How does a binder hold a surface where acidic side chains and exposed backbone lie beside a nonpolar patch? It must cover the nonpolar part while compensating polar groups for the water they lose. This site on a bacterial MaoC-like domain-containing protein poses that problem for a nanobody.

Target sequence: MTEKLRFDEIELGYEIPPQSKGINQEKITRNAEASLDYNPIHIDPEYCRKINLLGKGTTIAHGMMTLSFMGKIVTDWAYPAGGYMKSLEGKFTAPVRPGEEITVHAVVTEKHYMAKNEDNFVVLDVWCENQDKTKVSVGKASAVIPH

Starting nanobody: DVQLVESGGGLVQAGGSLRVSCAASGRTSDLYRMGWFRQAPGKEREFVAAIFLSPDITYYADSVKGRFTISRDSAKNTVYLQMNSLKPEDTAVYYCAARGYDGPGGGGFRRAVEYWGQGTQVTVSS

Modelled complex:
Amino acid sequence: MTEKLRFDEIELGYEIPPQSKGINQEKITRNAEASLDYNPIHIDPEYCRKINLLGKGTTIAHGMMTLSFMGKIVTDWAYPAGGYMKSLEGKFTAPVRPGEEITVHAVVTEKHYMAKNEDNFVVLDVWCENQDKTKVSVGKASAVIPH
Amino acid sequence: DVQLVESGGGLVQAGGSLRVSCAASGRTSDLYRMGWFRQAPGKEREFVAAIFLSPDITYYADSVKGRFTISRDSAKNTVYLQMNSLKPEDTAVYYCAARGYDGPGGGGFRRAVEYWGQGTQVTVSS
């Protein structure tokens, strides 16, 4: 039987084990299908090669893909504890291209004790970087973690 | 190896300000986060503030949040702690701390500090 994480056990500055994801065109195209965002910059390599708006002649991933990665790292950590992600916001700071590996980081930067212990929550700073340590997304999340 | 050298400690009146510095030397490219701990006489060493060296994410103990600011100058491999609105209870030896990144393990800072400075005394008189 696995003990579940409790709010009072969370160390300020705790970093959730980072998660890595490989990005390829198939994953980007599947995200286009799921989101109904078929902008050629995401799904048409020939268009991107010809127009070359971002200097590399490749497609780029949807910004929402790295936002989803940031959500996933928080919910994977919170859900087994009986918690949930209360909020997530993000900013996209560089393009993500097919062939890149994205590593997601999350660290607890605030703890908030509420009048009802079931409402206690943490704030996490989250970020994604590629294989070259280029920051491609940054954000903040909050998550309720029961005591 | 990494060496950490603190400076800037001293005596200051309550309500005043002081800036302490920590210069890192050696194999500093391996460092992942740096921070400050403090120890008052008869008390355990306690966390004060930390900064991730990329992408400059900071966090603070509740007792200093809003009064202290941690920052860094990457060109000089130096981390600073600006301490404002100082109180007598802030009196302590302030230690610089650092750790490297050792694989995908995650985790905290307090029990994973790899390098400590010798400390600098901060005294806040009432």

Numbering is sequential along each chain and follows no antibody scheme. Substitutions are always in the binder, and the starting nanobody is the first running best. All structures and binding effects here are computed predictions, not measurements.

Q: Do R33N, Y59H and G106I together improve, impair or maintain binding?

A: They are predicted to impair it severely. Binder R33 in CDR1 hydrogen-bonds to the backbone of target G13, Y59 in CDR2 rests against target L12, G13 and T109, and G106 in CDR3 grazes the target loop from E15 to P18. The candidate has no reliable pose, so its new contacts are unknown.

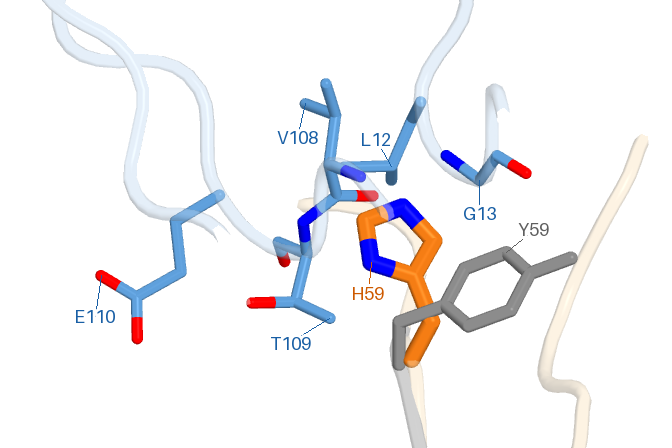
Y59H overlaid on the earlier pose near target L12, G13 and T109, with the old side chain gray, the new one orange and target residues blue. Only one of the repeated predictions is pictured each time, with dashes for its possible hydrogen bonds; a bond that most other predictions lack is treated as absent in the text.

Q: Do F52M, Y59Q and G106D undermine what the running best already does well?

A: Yes, predicted binding falls sharply, and no clear pose emerges. Binder F52 covers target V107, so losing its ring along with that of Y59 may strip away nonpolar contact. An aspartate at 106 could also repel target E15.

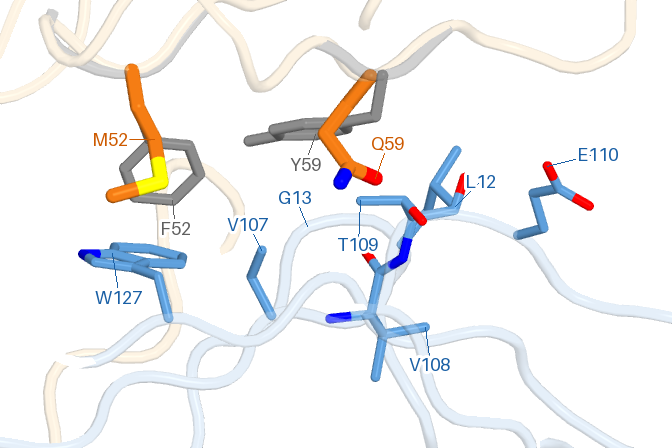
Y59Q and F52M overlaid on the earlier pose near target L12, V107 and T109.

Q: How would Y32F, R33Q, T58S and Y59R change engagement with the target?

A: Modelled engagement weakens greatly, leaving the placement uncertain. Phenylalanine lacks the hydroxyl that presumably lets binder Y32 hydrogen-bond to target E15, and the contacts of binder R33 and Y59 are also at risk. Binder T58 only brushes target T109.

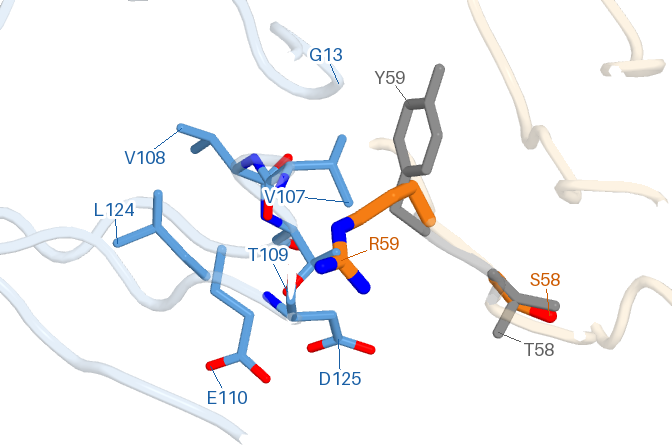
Y59R and T58S overlaid on the earlier pose near target G13 and T109.

Q: Do F52I, S54D and G108S render the binder less effective?

A: No, it is predicted to be more effective, and this candidate becomes the running best. Binder I52 still covers target V107. D54 forms a salt bridge with target K135 where serine had no steady partner, and S108 gains a backbone hydrogen bond to target E11.

Elsewhere, binder R33 and the G105 backbone engage target E15, and binder P104 meets target P17. Binder Y32 loses its packing, and G107 and F109 their backbone bonds. The new charge pairs plausibly help, but no substitution is tested alone.

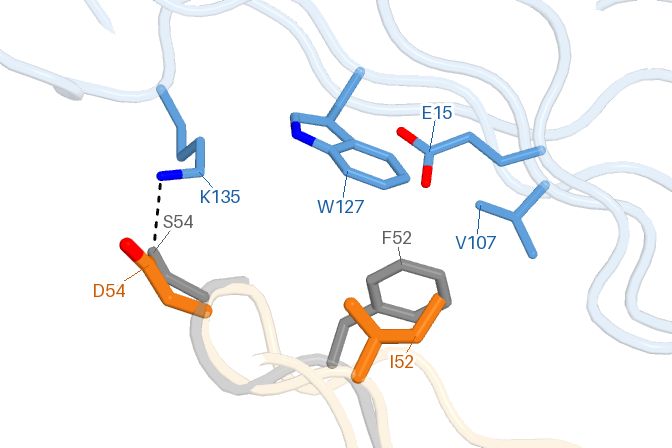
F52I and S54D with target V107, W127 and K135.

Q: Say the binder receives D54Y, G107N, S108Q and R111K. Gain, loss or no real change?

A: A large predicted loss. Binder Y54 gives up the salt bridge to target K135, and Q108 loses the backbone bond to target E11. These losses apparently outweigh new contacts from binder N107 to target Y14 and from binder G106 to target E15. Binder K111 keeps arginine's pairing with target E11.

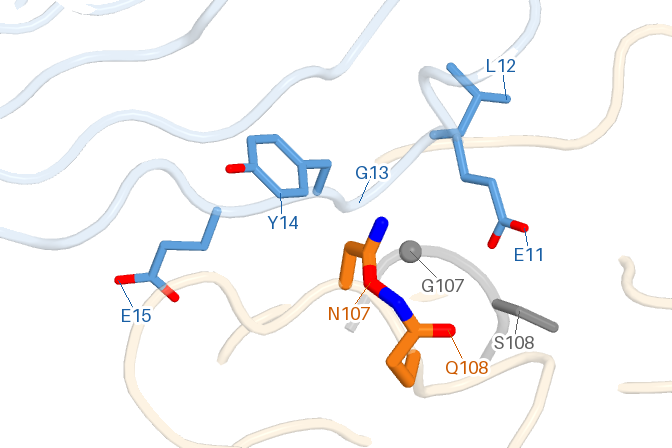
G107N and S108Q with target E11 and Y14.

Q: Would you expect D54S and P55G to improve, impair or maintain binding?

A: The prediction is a heavy impairment, with no dependable pose. Serine removes the charge facing target K135, while glycine removes the proline ring lying against target W127 and K135 and may loosen CDR2.

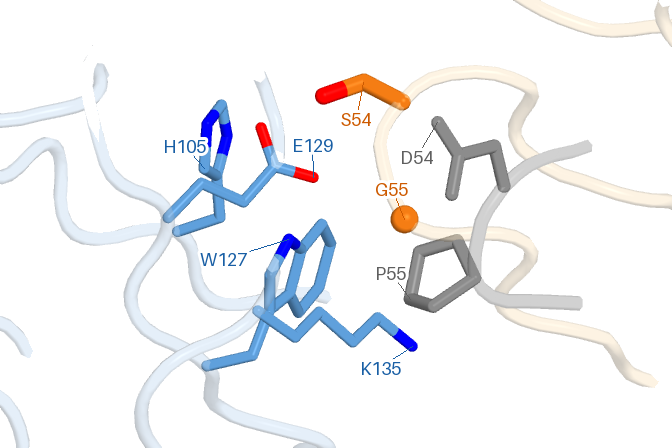
P55G and D54S with target W127 and K135.

Q: Do P55L, I57G and Y59R undermine the running best?

A: Yes, badly, in a prediction that cannot place the binder reliably. All three positions pack against the target, with binder I57 lying on target D125 and W127. Reshaping them together probably spoils the fit of CDR2.

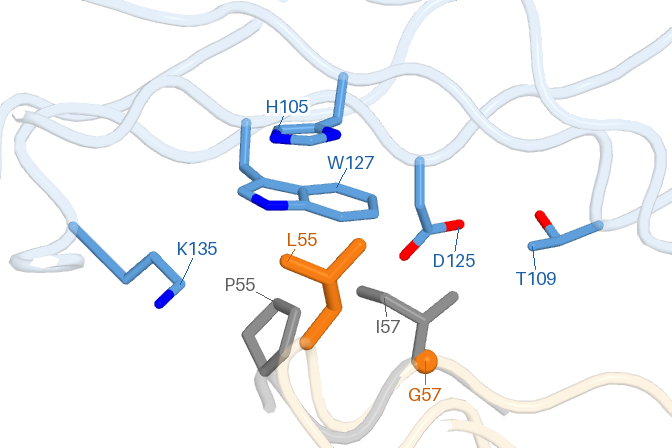
P55L and I57G overlaid on the earlier pose near target D125, W127 and K135.

Q: How would Y32W and S108T change engagement?

A: It is expected to weaken greatly, and the pose becomes doubtful. Binder Y32 hydrogen-bonds to target E15, and the S108 backbone to target E11. Although both substitutions look conservative, a larger ring or a branched side chain could disturb those geometries.

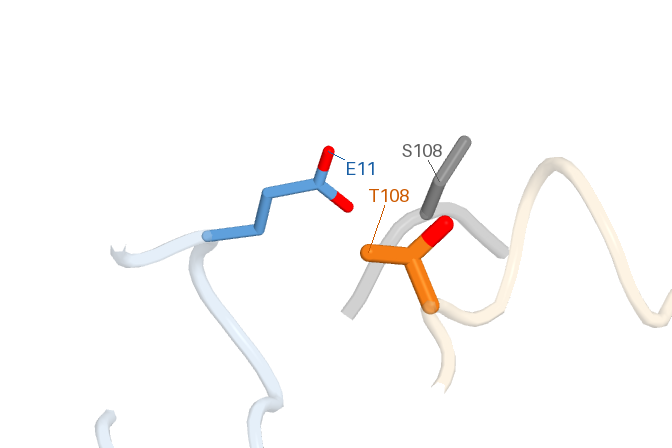
S108T overlaid on the earlier pose near target E11.

Q: Do Y32R, P55I and G107D make the binder less effective?

A: Yes, far less in the model, with no trustworthy pose. Arginine could suit target E15, but isoleucine replaces the rigid proline against target W127, and aspartate brings negative charge near target E11. Their effects cannot be separated.

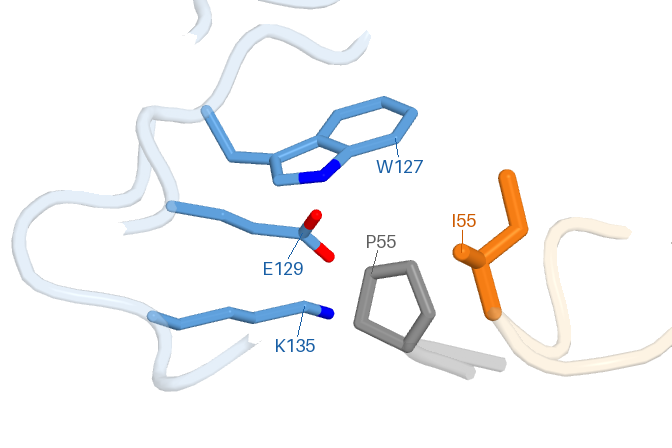
P55I with target W127, E129 and K135.

Q: Say the binder carries I57V, Y59M, G105S and G106D. Gain, loss or no real change?

A: A steep computed loss, without a settled pose. The CDR2 substitutions trim side chains that rest on the target. Replacing the glycines may also hinder the loop shape that lets binder G105 bond to the backbone of target E15.

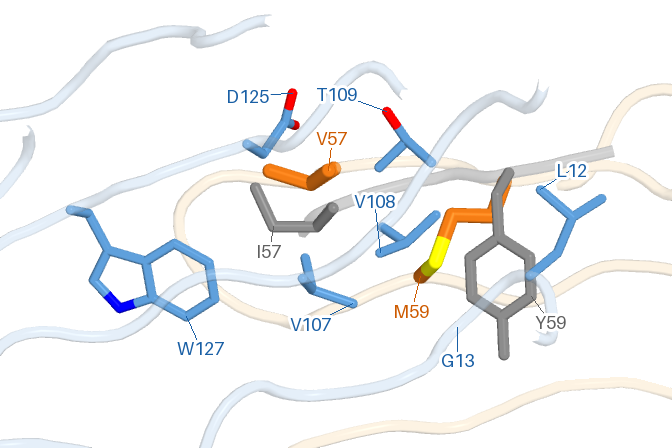
Y59M and I57V with target L12, T109, D125 and W127.

Q: Do I57R and Y59Q improve, impair or maintain binding?

A: They are predicted to impair it greatly, and no convincing complex forms. Arginine might seem a match for target D125, but binder I57 also covers target W127. Flexible polar side chains are probably poor replacements for the packing at 57 and 59.

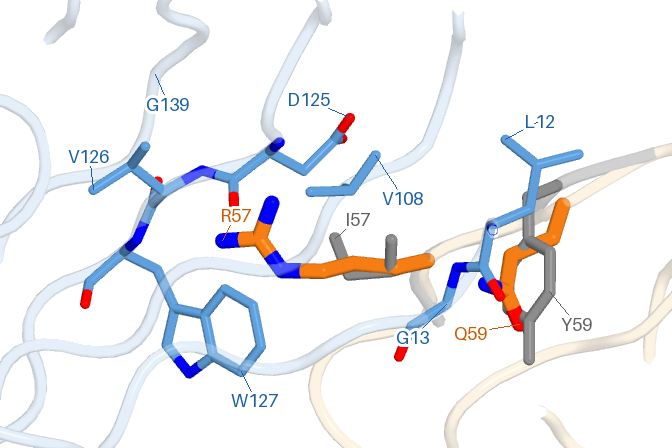
Y59Q and I57R overlaid on the earlier pose near target L12, D125 and W127.

Q: Do R33Q and D56E undermine what the running best does well?

A: No, predicted binding improves, making this the running best. Binder Q33 gives up arginine's bonds to target G13 and E15, and position 56 has no steady contact before or after, so local contacts do not explain the gain.

The pose shifts, however. Binder R99 now pairs with target E15, binder Y32 packs against that glutamate, and binder I57 reaches target V107. This may compensate for the loss of binder P104's packing and the backbone bonds from G105 and S108.

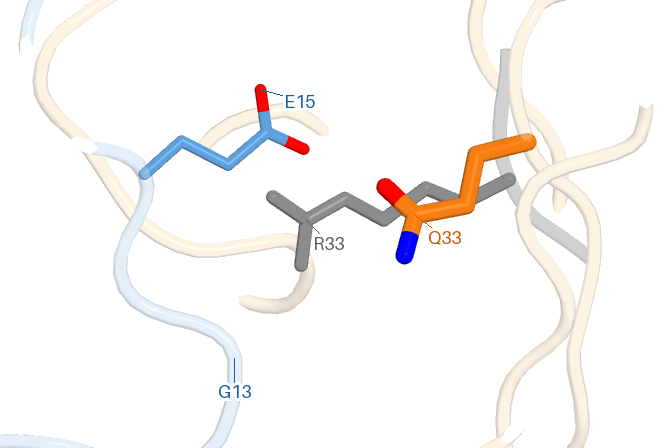
R33Q with target G13 and E15.

Q: How would Q33N, Y59K and G106K change engagement?

A: Computed engagement drops steeply, and the pose is unresolved. Binder Q33 has little contact to lose, but Y59 covers target L12, G13 and T109, and binder G106 now bonds to the backbone of target E15. Extra positive charge seems insufficient to offset disturbing them.

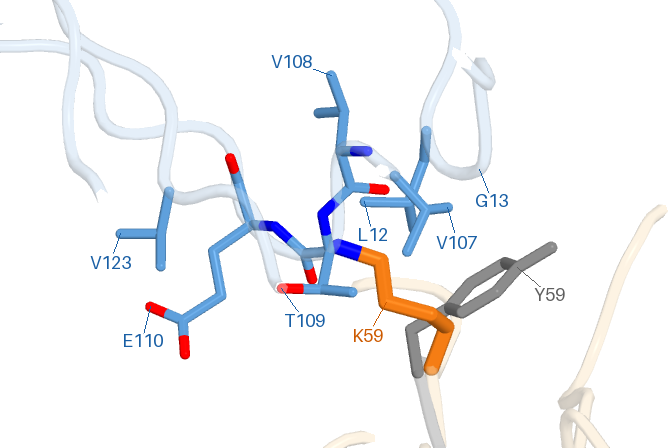
Y59K overlaid on the earlier pose near target L12, T109 and E110.

Q: Do I57R, G105L, G106F and S108D render the binder less effective?

A: Yes, much less by prediction, with no credible placement. Arginine may disrupt packing on target V107 and W127, and bulky residues replace flexible glycines. Binder S108 now hydrogen-bonds to and rests against target E11, which would probably repel an aspartate.

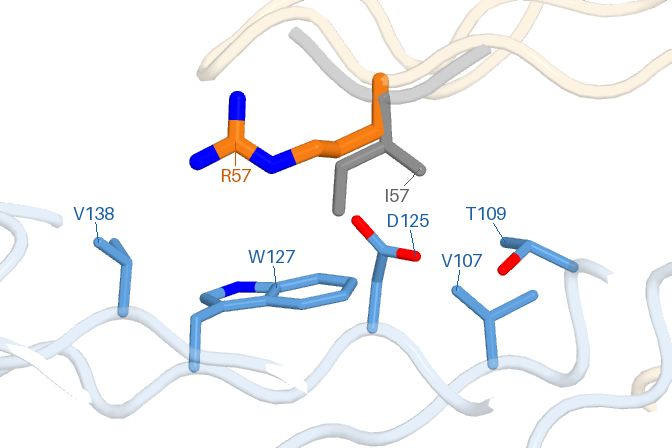
I57R overlaid on the earlier pose near target V107, D125 and W127.

Q: Say the binder receives Y32R, G103S, G105W and G107K. Gain, loss or no real change?

A: A predicted gain, carried forward as the running best. Binder W105 spreads over target E15, P17 and P18, where glycine only skimmed P18. Binder R32 trades tyrosine's hydrogen bond and packing for a salt bridge with target E15. K107 keeps its backbone bond to that glutamate, and S103, like glycine, makes no steady contact.

Aromatic packing on prolines and charge pairing plausibly outweigh the costs: binder I57 leaves target V107, and binder D54 approaches the like-charged target E129.

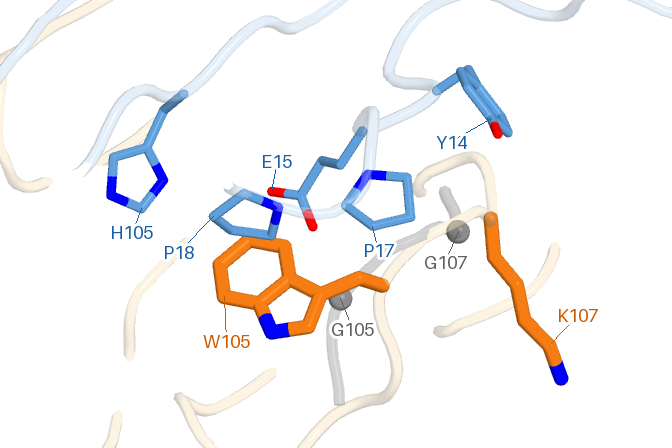
G105W and G107K with target E15, P17 and P18.

Q: Would you expect W105R and F109H to improve, impair or maintain binding?

A: Modelled binding suffers greatly, with no reliable pose. Binder F109 only grazes target L12 and G13, so losing the tryptophan ring over target P17 and P18 is the likelier cause.

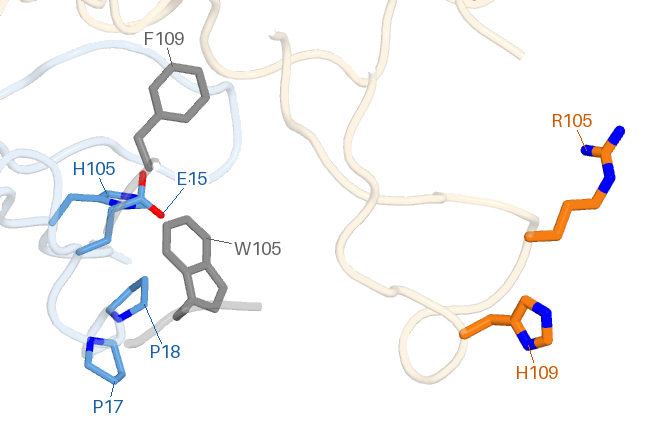
W105R and F109H overlaid on the earlier pose near target E15, P17 and P18.

Q: Do D54S, W105L and K107G undermine the running best?

A: Yes, by a wide predicted margin. Binder L105 packs only against target P18, and binder S54 offers target K135 a hydrogen bond instead of a salt bridge. Binder F47 and R110 also lose their holds on target L12 and E11, respectively. Keeping the backbone bond at 107 and relieving the repulsion near target E129 apparently cannot compensate.

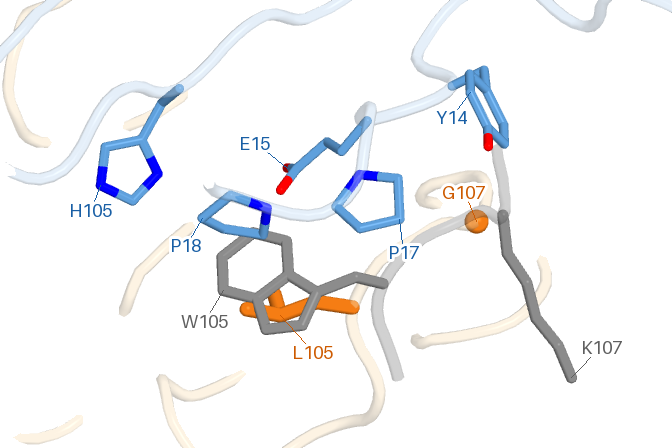
W105L and K107G with target E15, P17 and P18.

Q: How would Q33K, G106L and S108R change engagement?

A: It is predicted to weaken sharply, leaving no clear pose. Lysine and arginine look complementary to target E15 and E11, but binder G106 and S108 already bond to those residues, and larger side chains may crowd the loop.

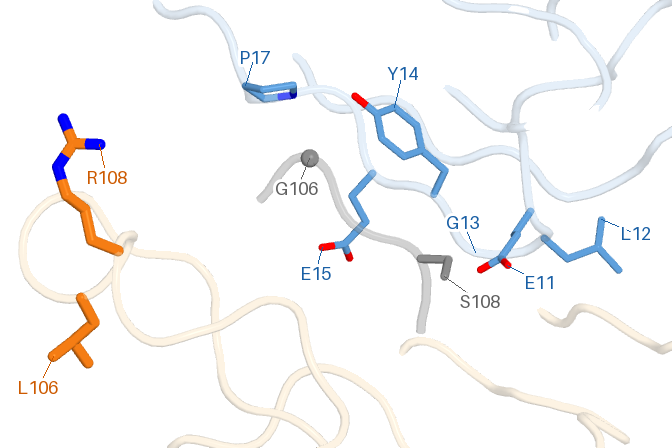
S108R and G106L overlaid on the earlier pose near target E11 and E15.

The best design overall carries Y32R, R33Q, F52I, S54D, D56E, G103S, G105W, G107K and G108S. It is predicted to bind far better than the start, with a confidently modelled interface.

Final sequence: DVQLVESGGGLVQAGGSLRVSCAASGRTSDLRQMGWFRQAPGKEREFVAAIILDPEITYYADSVKGRFTISRDSAKNTVYLQMNSLKPEDTAVYYCAARGYDSPWGKSFRRAVEYWGQGTQVTVSS

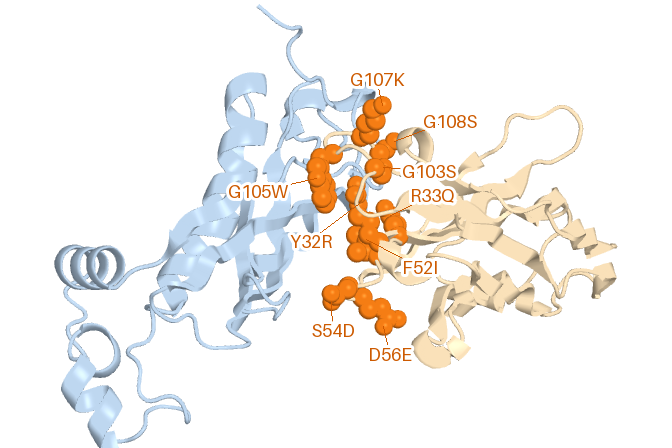
The final complex, with the target pale blue, the binder pale orange and side chains that differ from the start as orange spheres.

The predictions favor a binder whose CDR2 supplies close packing: I52, P55 and I57 around target W127 and its neighbors, and Y59 over target L12, G13 and T109. An aspartate at binder 54 pairs with target K135, despite nearby target E129. Along the target's acidic loop, the favored arrangement sets binder R32 and R99 against target E15, and binder R110, R111 and a small polar S108 against target E11. A broad aromatic ring at binder 105 covers target P17 and P18, while the backbone at binder 106 and 107 bonds to that of target E15.

The predictions disfavor candidates that replace binder P55, I57, Y59 or G106, remove the charge of D54, enlarge S108 or give up W105. Because substitutions always come in groups, these are patterns rather than isolated effects, and Y32R and R33Q each appear in both a gain and a loss. Added charge appears useful only when the packing and backbone fit around it are preserved.